# Shaping a minibinder against a colicin D immunity protein domain

The target was a colicin D immunity protein domain-containing protein, with this sequence: MENANGETILTNLLTYQNQLRIFHWQTKSYSQHKSFGNAYEMLDDKIDNFLETFFGKYGRIVSASVFGIELDNFSPESFGEYNDEFIAFLSDELPGYLAEGDTDLLNIRDEILGAVNRLKYLLTLA

The starting design was a 63-residue minibinder: GLTEKERRERIYGPRLAYFLAKLPALQEKLASAVGSGDVDKARATRIQIERVERAIDYPAARL

In silico complex, binder last:
Amino acid sequence: MENANGETILTNLLTYQNQLRIFHWQTKSYSQHKSFGNAYEMLDDKIDNFLETFFGKYGRIVSASVFGIELDNFSPESFGEYNDEFIAFLSDELPGYLAEGDTDLLNIRDEILGAVNRLKYLLTLA
Amino acid sequence: GLTEKERRERIYGPRLAYFLAKLPALQEKLASAVGSGDVDKARATRIQIERVERAIDYPAARL
């Protein structure tokens, strides 16, 4: 990858993880609180592994000025859209930044995707 | 603040533009690999094209 959009990858991963933190703190459902909490904790090591593997292959990501992420308030009616958007990012957009032989990064992406799909199930519980 | 349309354009516009710009170079690379009989390069390039085509759909759906 000649000039990967590593900043875009990094900020999308951090945005989703921290969006789960916001949901964890704002939901009034105890089961959702625990599910969001478990999810962002589980993602911490996986995101670290993805990014460090990426840096090893393509170099460190350095912003020209600052990194920025935007987080939304929890909505009981629409929070699921954030999970669906992130699944689509992982499945449809992320591979477009990677080389054909980046199967190691795709394997870690699959672990992240599995964690998000597991969260979708847990969020259906009372 | 930004309107919802302006926010989506700021977030997804550059990502769409990146993939749209990448596709013609990959198509030229594929044509070259096919013309020279480089089967491995052609296969790898087809995979890249498929990934970029899917990646275009994601930001485009958000605009």
């Amino acid at each position: 990858m000649e000039n990967a959009n590593g900043e875009t990858i990094l900020t999308n991963l951090l945005t989703y993880q921290n969006q789960l933190r916001i949901f964890h703190w704002q939901t009034k459902s105890y089961s959702q609180h625990k599910s969001f909490g478990n999810a962002y904790e589980m993602l911490d090591d996986k995101i670290d592994n993805f990014l460090e593997t990426f840096f090893g292959k393509y170099g460190r990501i350095v912003s020209a000025s600052v990194f920025g992420i935007e987080l939304d308030n929890f909505s009981p009616e629409s929070f699921g859209e954030y999970n669906d958007e992130f699944i689509a990012f992982l499945s449809d957009e992320l591979p477009g930044y990677l080389a054909e032989g980046d199967t190691d990064l795709l394997n870690i992406r699959d672990e992240i995707l599995g964690a998000v799909n597991r969260l979708k199930y847990l969020l259906t519980l009372a | 603040g930004l309107t919802e349309k302006e926010r989506r354009e700021r977030i997804y516009g550059p990502r769409l533009a990146y993939f749209l710009a990448k596709l013609p170079a990959l198509q030229e690379k594929l044509a070259s690999a096919v013309g020279s009989g480089d089967v491995d390069k052609a296969r790898a390039t087809r995979i890249q094209i498929e990934r970029v085509e899917r990646a275009i759909d994601y930001p485009a759906a958000r605009l």

The site was largely acidic. The binder's first helix reached target Glu70, Asp72, Glu93 and Tyr97, while its second ran past Glu85, Phe89 and Asp92 to the loop bearing Glu100. All structures and effects on binding described here were computed, not measured. Each mutant was built from, and compared with, the current lead, initially the starting design.

## 1. R10H/F19Y

This mutant came out far behind in the prediction, with no reliable binding pose. In the binder's first helix, Arg10 had formed a salt bridge with target Glu70, and Phe19 had rested against Glu93, Gly96 and Tyr97. Lost charge or a crowding hydroxyl could have been responsible.

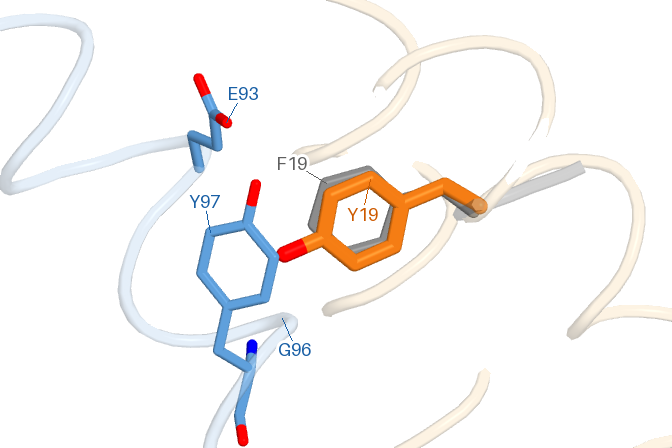
F19Y overlaid on the earlier pose near target Glu93, Gly96 and Tyr97, with the old side chain gray, the new orange and target residues blue. These views use one predicted model apiece and draw its polar contacts as dashes; the text follows the consensus of the predictions, so the two can differ.

## 2. F19H/Y58F

The prediction put this pair ahead, making it the current lead. Binder His19 kept phenylalanine's packing and added a hydrogen bond to target Glu93, a plausible benefit of a polar ring beside a carboxylate. Phe58 lost tyrosine's hydrogen bond to the target's Glu85 backbone but still lay against Ala88, Phe89 and Glu93. Binder Arg43 and Ile47 lost contact with target Glu100. Neither replacement could be credited alone.

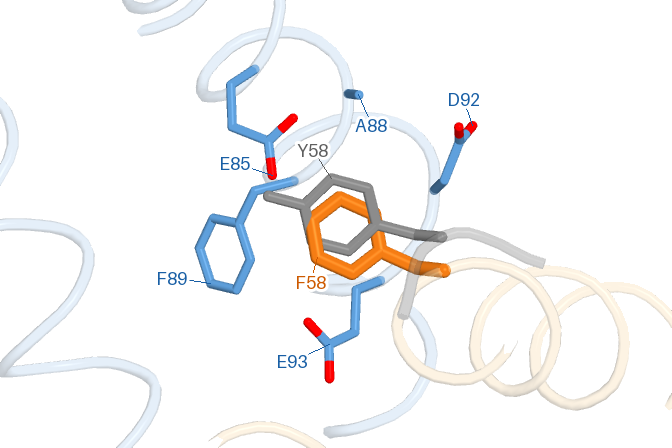
Y58F beside target Glu85, Ala88, Phe89 and Glu93.

## 3. I11T/P24A

These replacements fell far behind in the prediction, leaving the placement uncertain. Neither Ile11 nor Pro24, both in the binder's first helix, had touched the target consistently, so contacts did not explain the result.

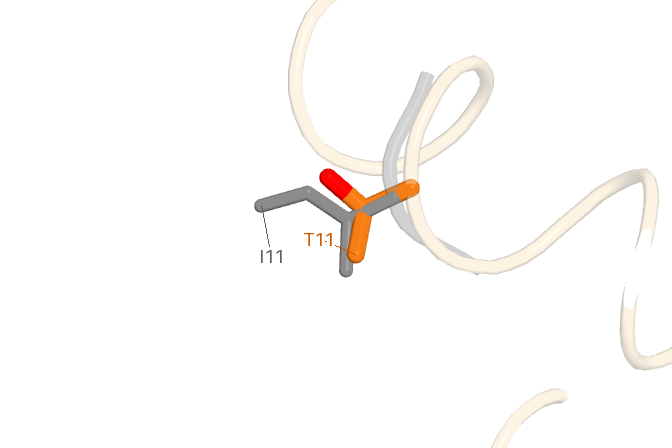
I11T overlaid on the earlier pose, with no target residue close enough to draw.

## 4. R15K/A44L/F58Y/P59K

The mutant finished far behind in the prediction, without a trustworthy pose. Binder Arg15 had lain against target Thr8 and paired with Glu93, an arrangement the shorter lysine might not reproduce. Binder Ala44 and Pro59 had only grazed the target. Tyr58 had been accommodated in the starting design, making its return a less likely sole cause.

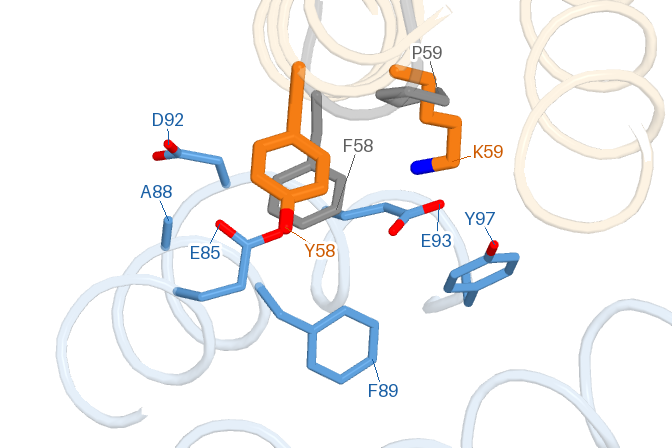
F58Y/P59K overlaid on the earlier pose near target Glu85, Phe89 and Glu93.

## 5. H19K/K22Y

In the prediction this pair landed far behind, and no dependable complex emerged. Binder His19 had offered target Glu93 a hydrogen bond and Tyr97 a ring to lean on, while Lys22 had bonded to the Gly96 backbone. Lysine lacks that ring, and tyrosine may have been too rigid to reach the backbone.

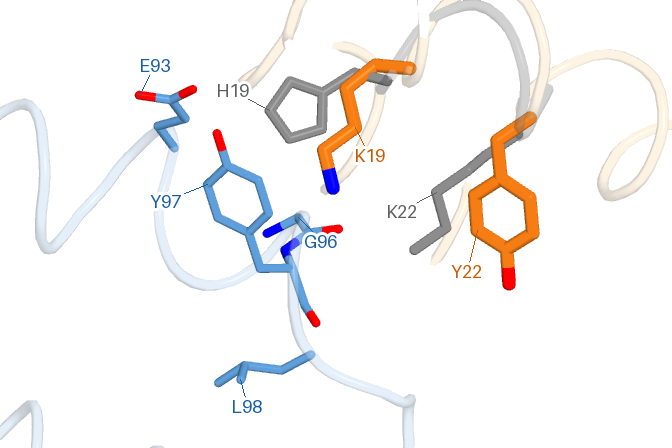
H19K/K22Y overlaid on the earlier pose near target Glu93, Gly96 and Tyr97.

## 6. K22E/Q48M/R54A/R62V

This set trailed far behind in the prediction and had no settled pose. Binder Arg54 and Arg62 had formed salt bridges with target Asp92 and Glu85, while Lys22 and Gln48 had hydrogen-bonded to the target's backbone. None of the new side chains could donate such bonds, and the binder became more negative against an acidic surface.

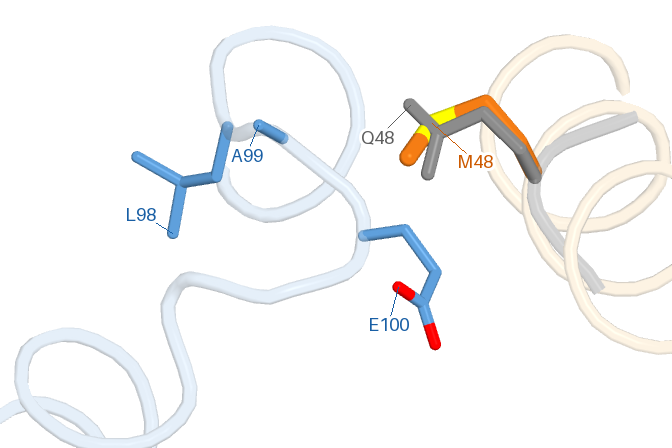
Q48M overlaid on the earlier pose near target Leu98, Ala99 and Glu100.

## 7. A44D/R54Y

The prediction left this mutant far behind, its docking unresolved. Aspartate put a negative charge where binder Ala44 had brushed target Glu100, and tyrosine removed the charge that paired Arg54 with target Asp92. Both probably worsened the electrostatic match.

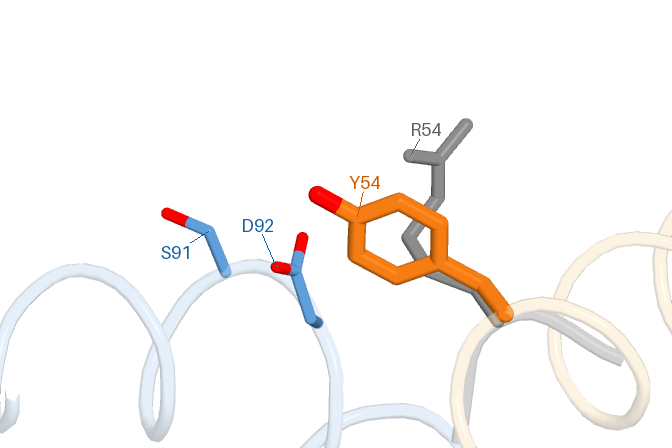
R54Y overlaid on the earlier pose near target Ser91 and Asp92.

## 8. R10P/Y12F/A44H/R51Q

This combination ended far behind in the prediction, lacking a credible pose. Binder Arg51 had rested on target Pro95 and hydrogen-bonded to the Ala99 backbone, possibly beyond glutamine's reach. The other replaced residues had made only marginal contact, although proline at position 10 could have distorted the first helix.

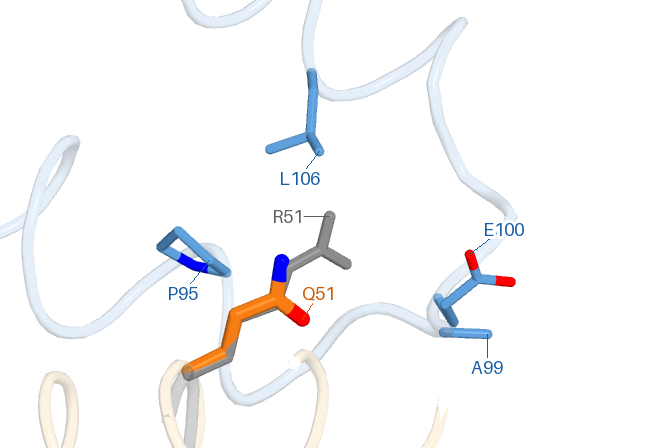
R51Q overlaid on the earlier pose near target Pro95, Ala99 and Glu100.

## 9. R7E/R15N

Far behind in the prediction, this mutant could not be placed reliably. Binder Arg7 and Arg15 had tied the first helix to target Glu70 and Glu93 through salt bridges. Glutamate would be expected to repel Glu70, and asparagine is both short and uncharged.

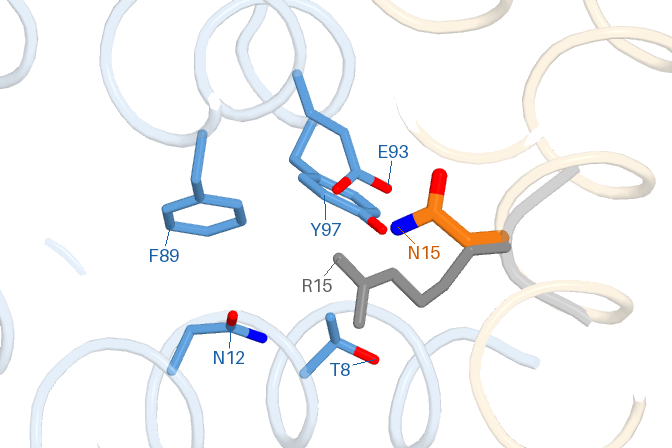
R15N overlaid on the earlier pose near target Thr8, Glu93 and Tyr97.

## 10. Y12S/R51F/A55G/P59Y

These changes came out far behind in the prediction, with no convincing pose. Phenylalanine could not supply binder Arg51's side-chain hydrogen bond. Binder Ala55 had shared a backbone hydrogen bond with target Asp92 and nestled against Glu93; glycine removed its methyl group and may have loosened the helix. Binder Tyr12 and Pro59 had been peripheral.

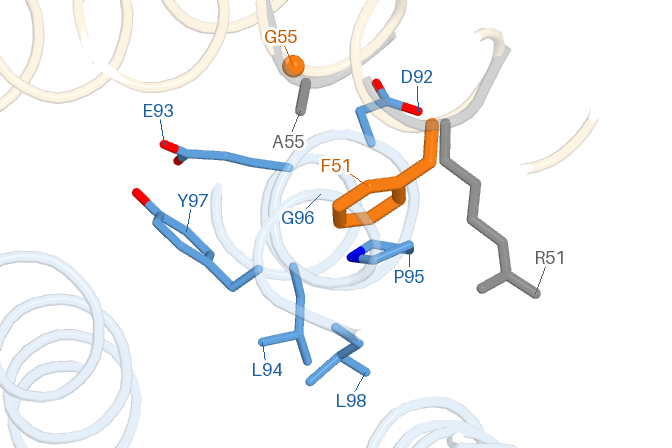
R51F/A55G overlaid on the earlier pose near target Asp92, Glu93 and Pro95.

## 11. R10E/R51G/R54Q/A55K

The prediction placed this mutant far behind and gave no firm binding geometry. It removed binder arginines facing target Glu70, Pro95 and Asp92. Lysine at binder position 55 restored some positive charge, but where the backbones met, probably leaving little room for it.

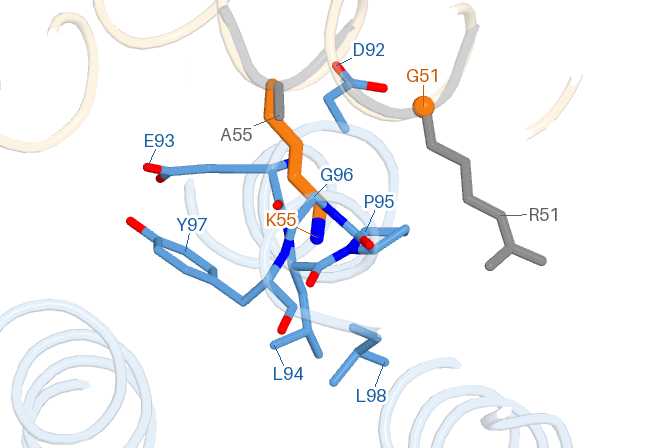
A55K/R51G overlaid on the earlier pose near target Asp92, Glu93 and Pro95.

## 12. P24A/Q27E/V39T/P59A

This mutant came out ahead in the prediction and became the current lead. None of the new residues contacted the target steadily, and only Pro59 had even grazed it, at Glu93. Elsewhere, binder Ile47 regained target Glu100 and Phe58 reached Asp92, while His19 lost Gly96.

Exchanging helical prolines for alanine may have steadied the binder, but no replacement was isolated. Since P24A was tolerated here, I11T became the likelier cause of mutant 3's result.

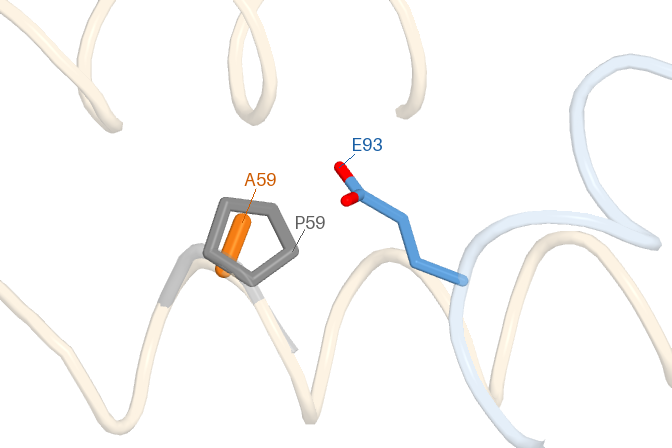
P59A beside target Glu93.

## 13. Y18W/K22I/A55I/R62Q

The set dropped far behind in the prediction, with its pose in doubt. Binder Tyr18 had hydrogen-bonded to target Asn5 and lain against Tyr97, a fit that bulkier tryptophan might disturb. Isoleucine could not make binder Lys22's hydrogen bond and may have crowded position 55. Glutamine gave up binder Arg62's salt bridge to target Glu85.

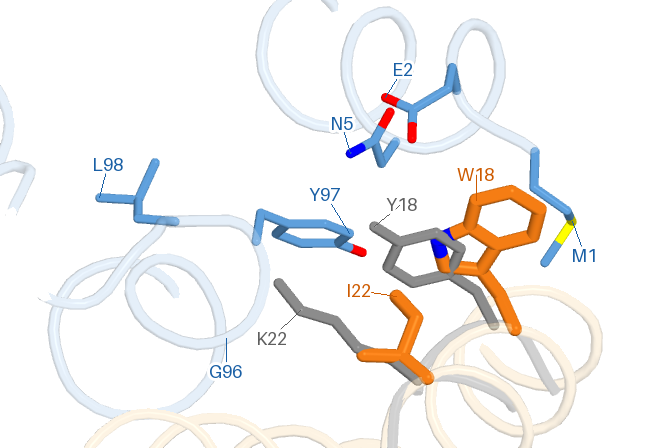
Y18W/K22I overlaid on the earlier pose near target Asn5, Gly96 and Tyr97.

## 14. R15Q/A17E/Y18F/R51K

This mutant sat far behind in the prediction and yielded no reliable complex. Similar-looking side chains still removed useful chemistry: binder Arg15's charge at target Glu93, Tyr18's hydroxyl at Asn5, and Arg51's guanidinium group by the Ala99 backbone. Any of these could have mattered. Binder Ala17 had made no lasting contact.

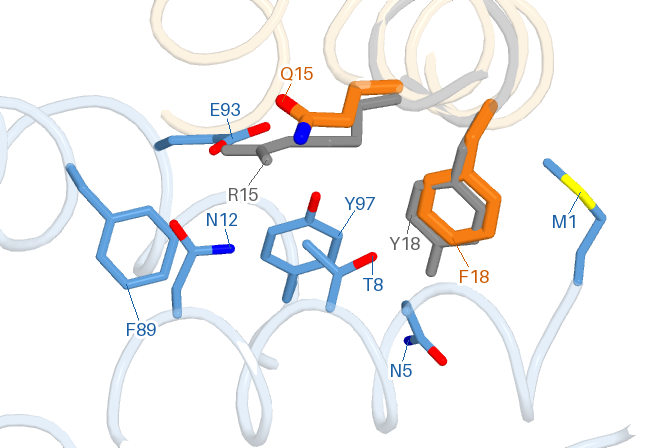
R15Q/Y18F overlaid on the earlier pose near target Asn5, Thr8, Glu93 and Tyr97.

## 15. R51T/V52Y

The pair was far behind in the prediction, with no well-defined pose. Threonine was probably too short to span target Pro95 and Ala99 as binder Arg51 had. Binder Val52 had sat against target Gly96, a close approach that might not admit a tyrosine ring.

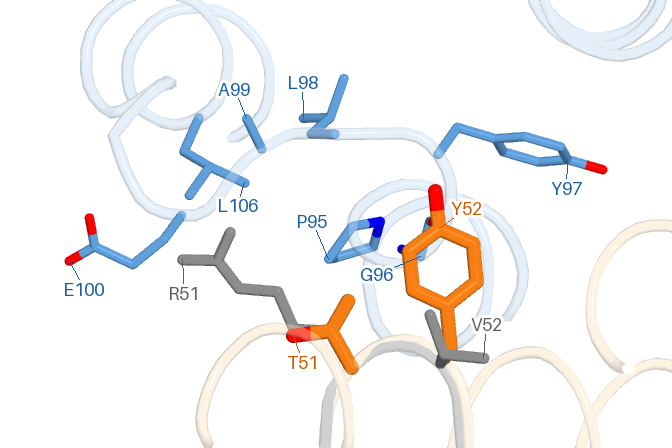
R51T/V52Y overlaid on the earlier pose near target Pro95, Gly96 and Ala99.

## 16. Y18I/A44I/I47V/R51H

The prediction set this mutant far behind, unable to position it confidently. Binder Ala44 and Ile47 had both touched target Glu100, so enlarging one and shortening the other may have spoiled that fit. Binder Tyr18's hydroxyl and Arg51's long reach were also lost.

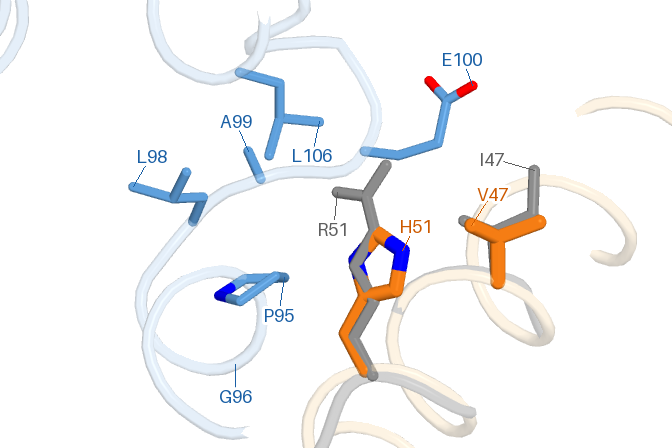
R51H/I47V overlaid on the earlier pose near target Pro95, Ala99 and Glu100.

## 17. H19E/Q48K/R54K/R62H

These replacements came out far behind in the prediction, and the binding mode was uncertain. Glutamate put a like charge beside target Glu93, binder His19's former partner. Lysine and histidine may have substituted poorly for the arginines pairing with target Asp92 and Glu85. Any attraction between binder Lys48 and target Glu100, which Gln48 had touched, was evidently insufficient.

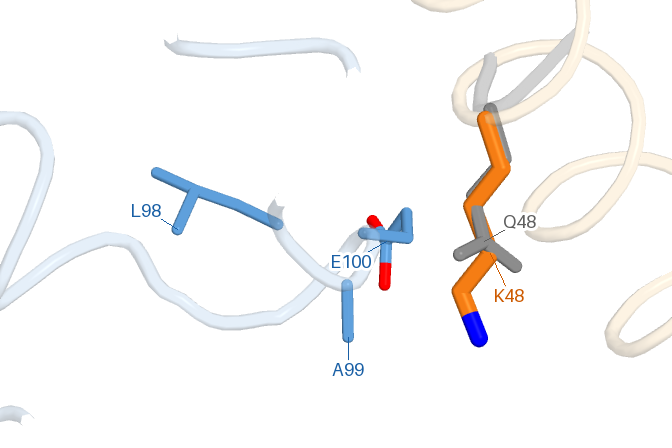
Q48K overlaid on the earlier pose near target Leu98, Ala99 and Glu100.

## The final design and what the target favors

Mutant 12 was the best overall, carrying F19H/P24A/Q27E/V39T/Y58F/P59A. It finished far ahead of the starting design in the prediction, with a confidently modelled interface.

Its sequence was: GLTEKERRERIYGPRLAYHLAKLAALEEKLASAVGSGDTDKARATRIQIERVERAIDFAAARL

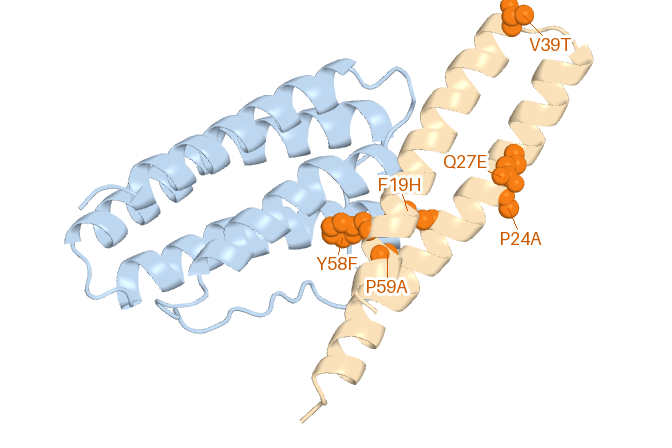
The final complex, with the target pale blue, the binder pale orange and side chains differing from the start as orange spheres.

Every mutant combined replacements, so preferences at single positions remained inferences. The predictions favored binder arginines facing the target's acids: Arg7 and Arg10 at Glu70, Arg15 at Glu93, Arg54 at Asp92 and Arg62 at Glu85. Binder Arg51 and Lys22 supplied long hydrogen-bond donors to the backbone of target Ala99 and Gly96.

Rings were favored in between: binder Tyr18 against target Asn5 and Tyr97, His19 against Glu93 and Tyr97, and Phe58 over Ala88 and Phe89. Compact binder Val52 and Ala55 suited the closest approach, while Ala44, Ile47 and Gln48 met target Glu100. Alanine at binder positions 24 and 59 accompanied a predicted gain without touching the target.

The predictions argued against shortening or neutralizing the interface arginines, even swapping them for lysine, against placing acids opposite the target's carboxylates, and against adding bulk where the backbones met.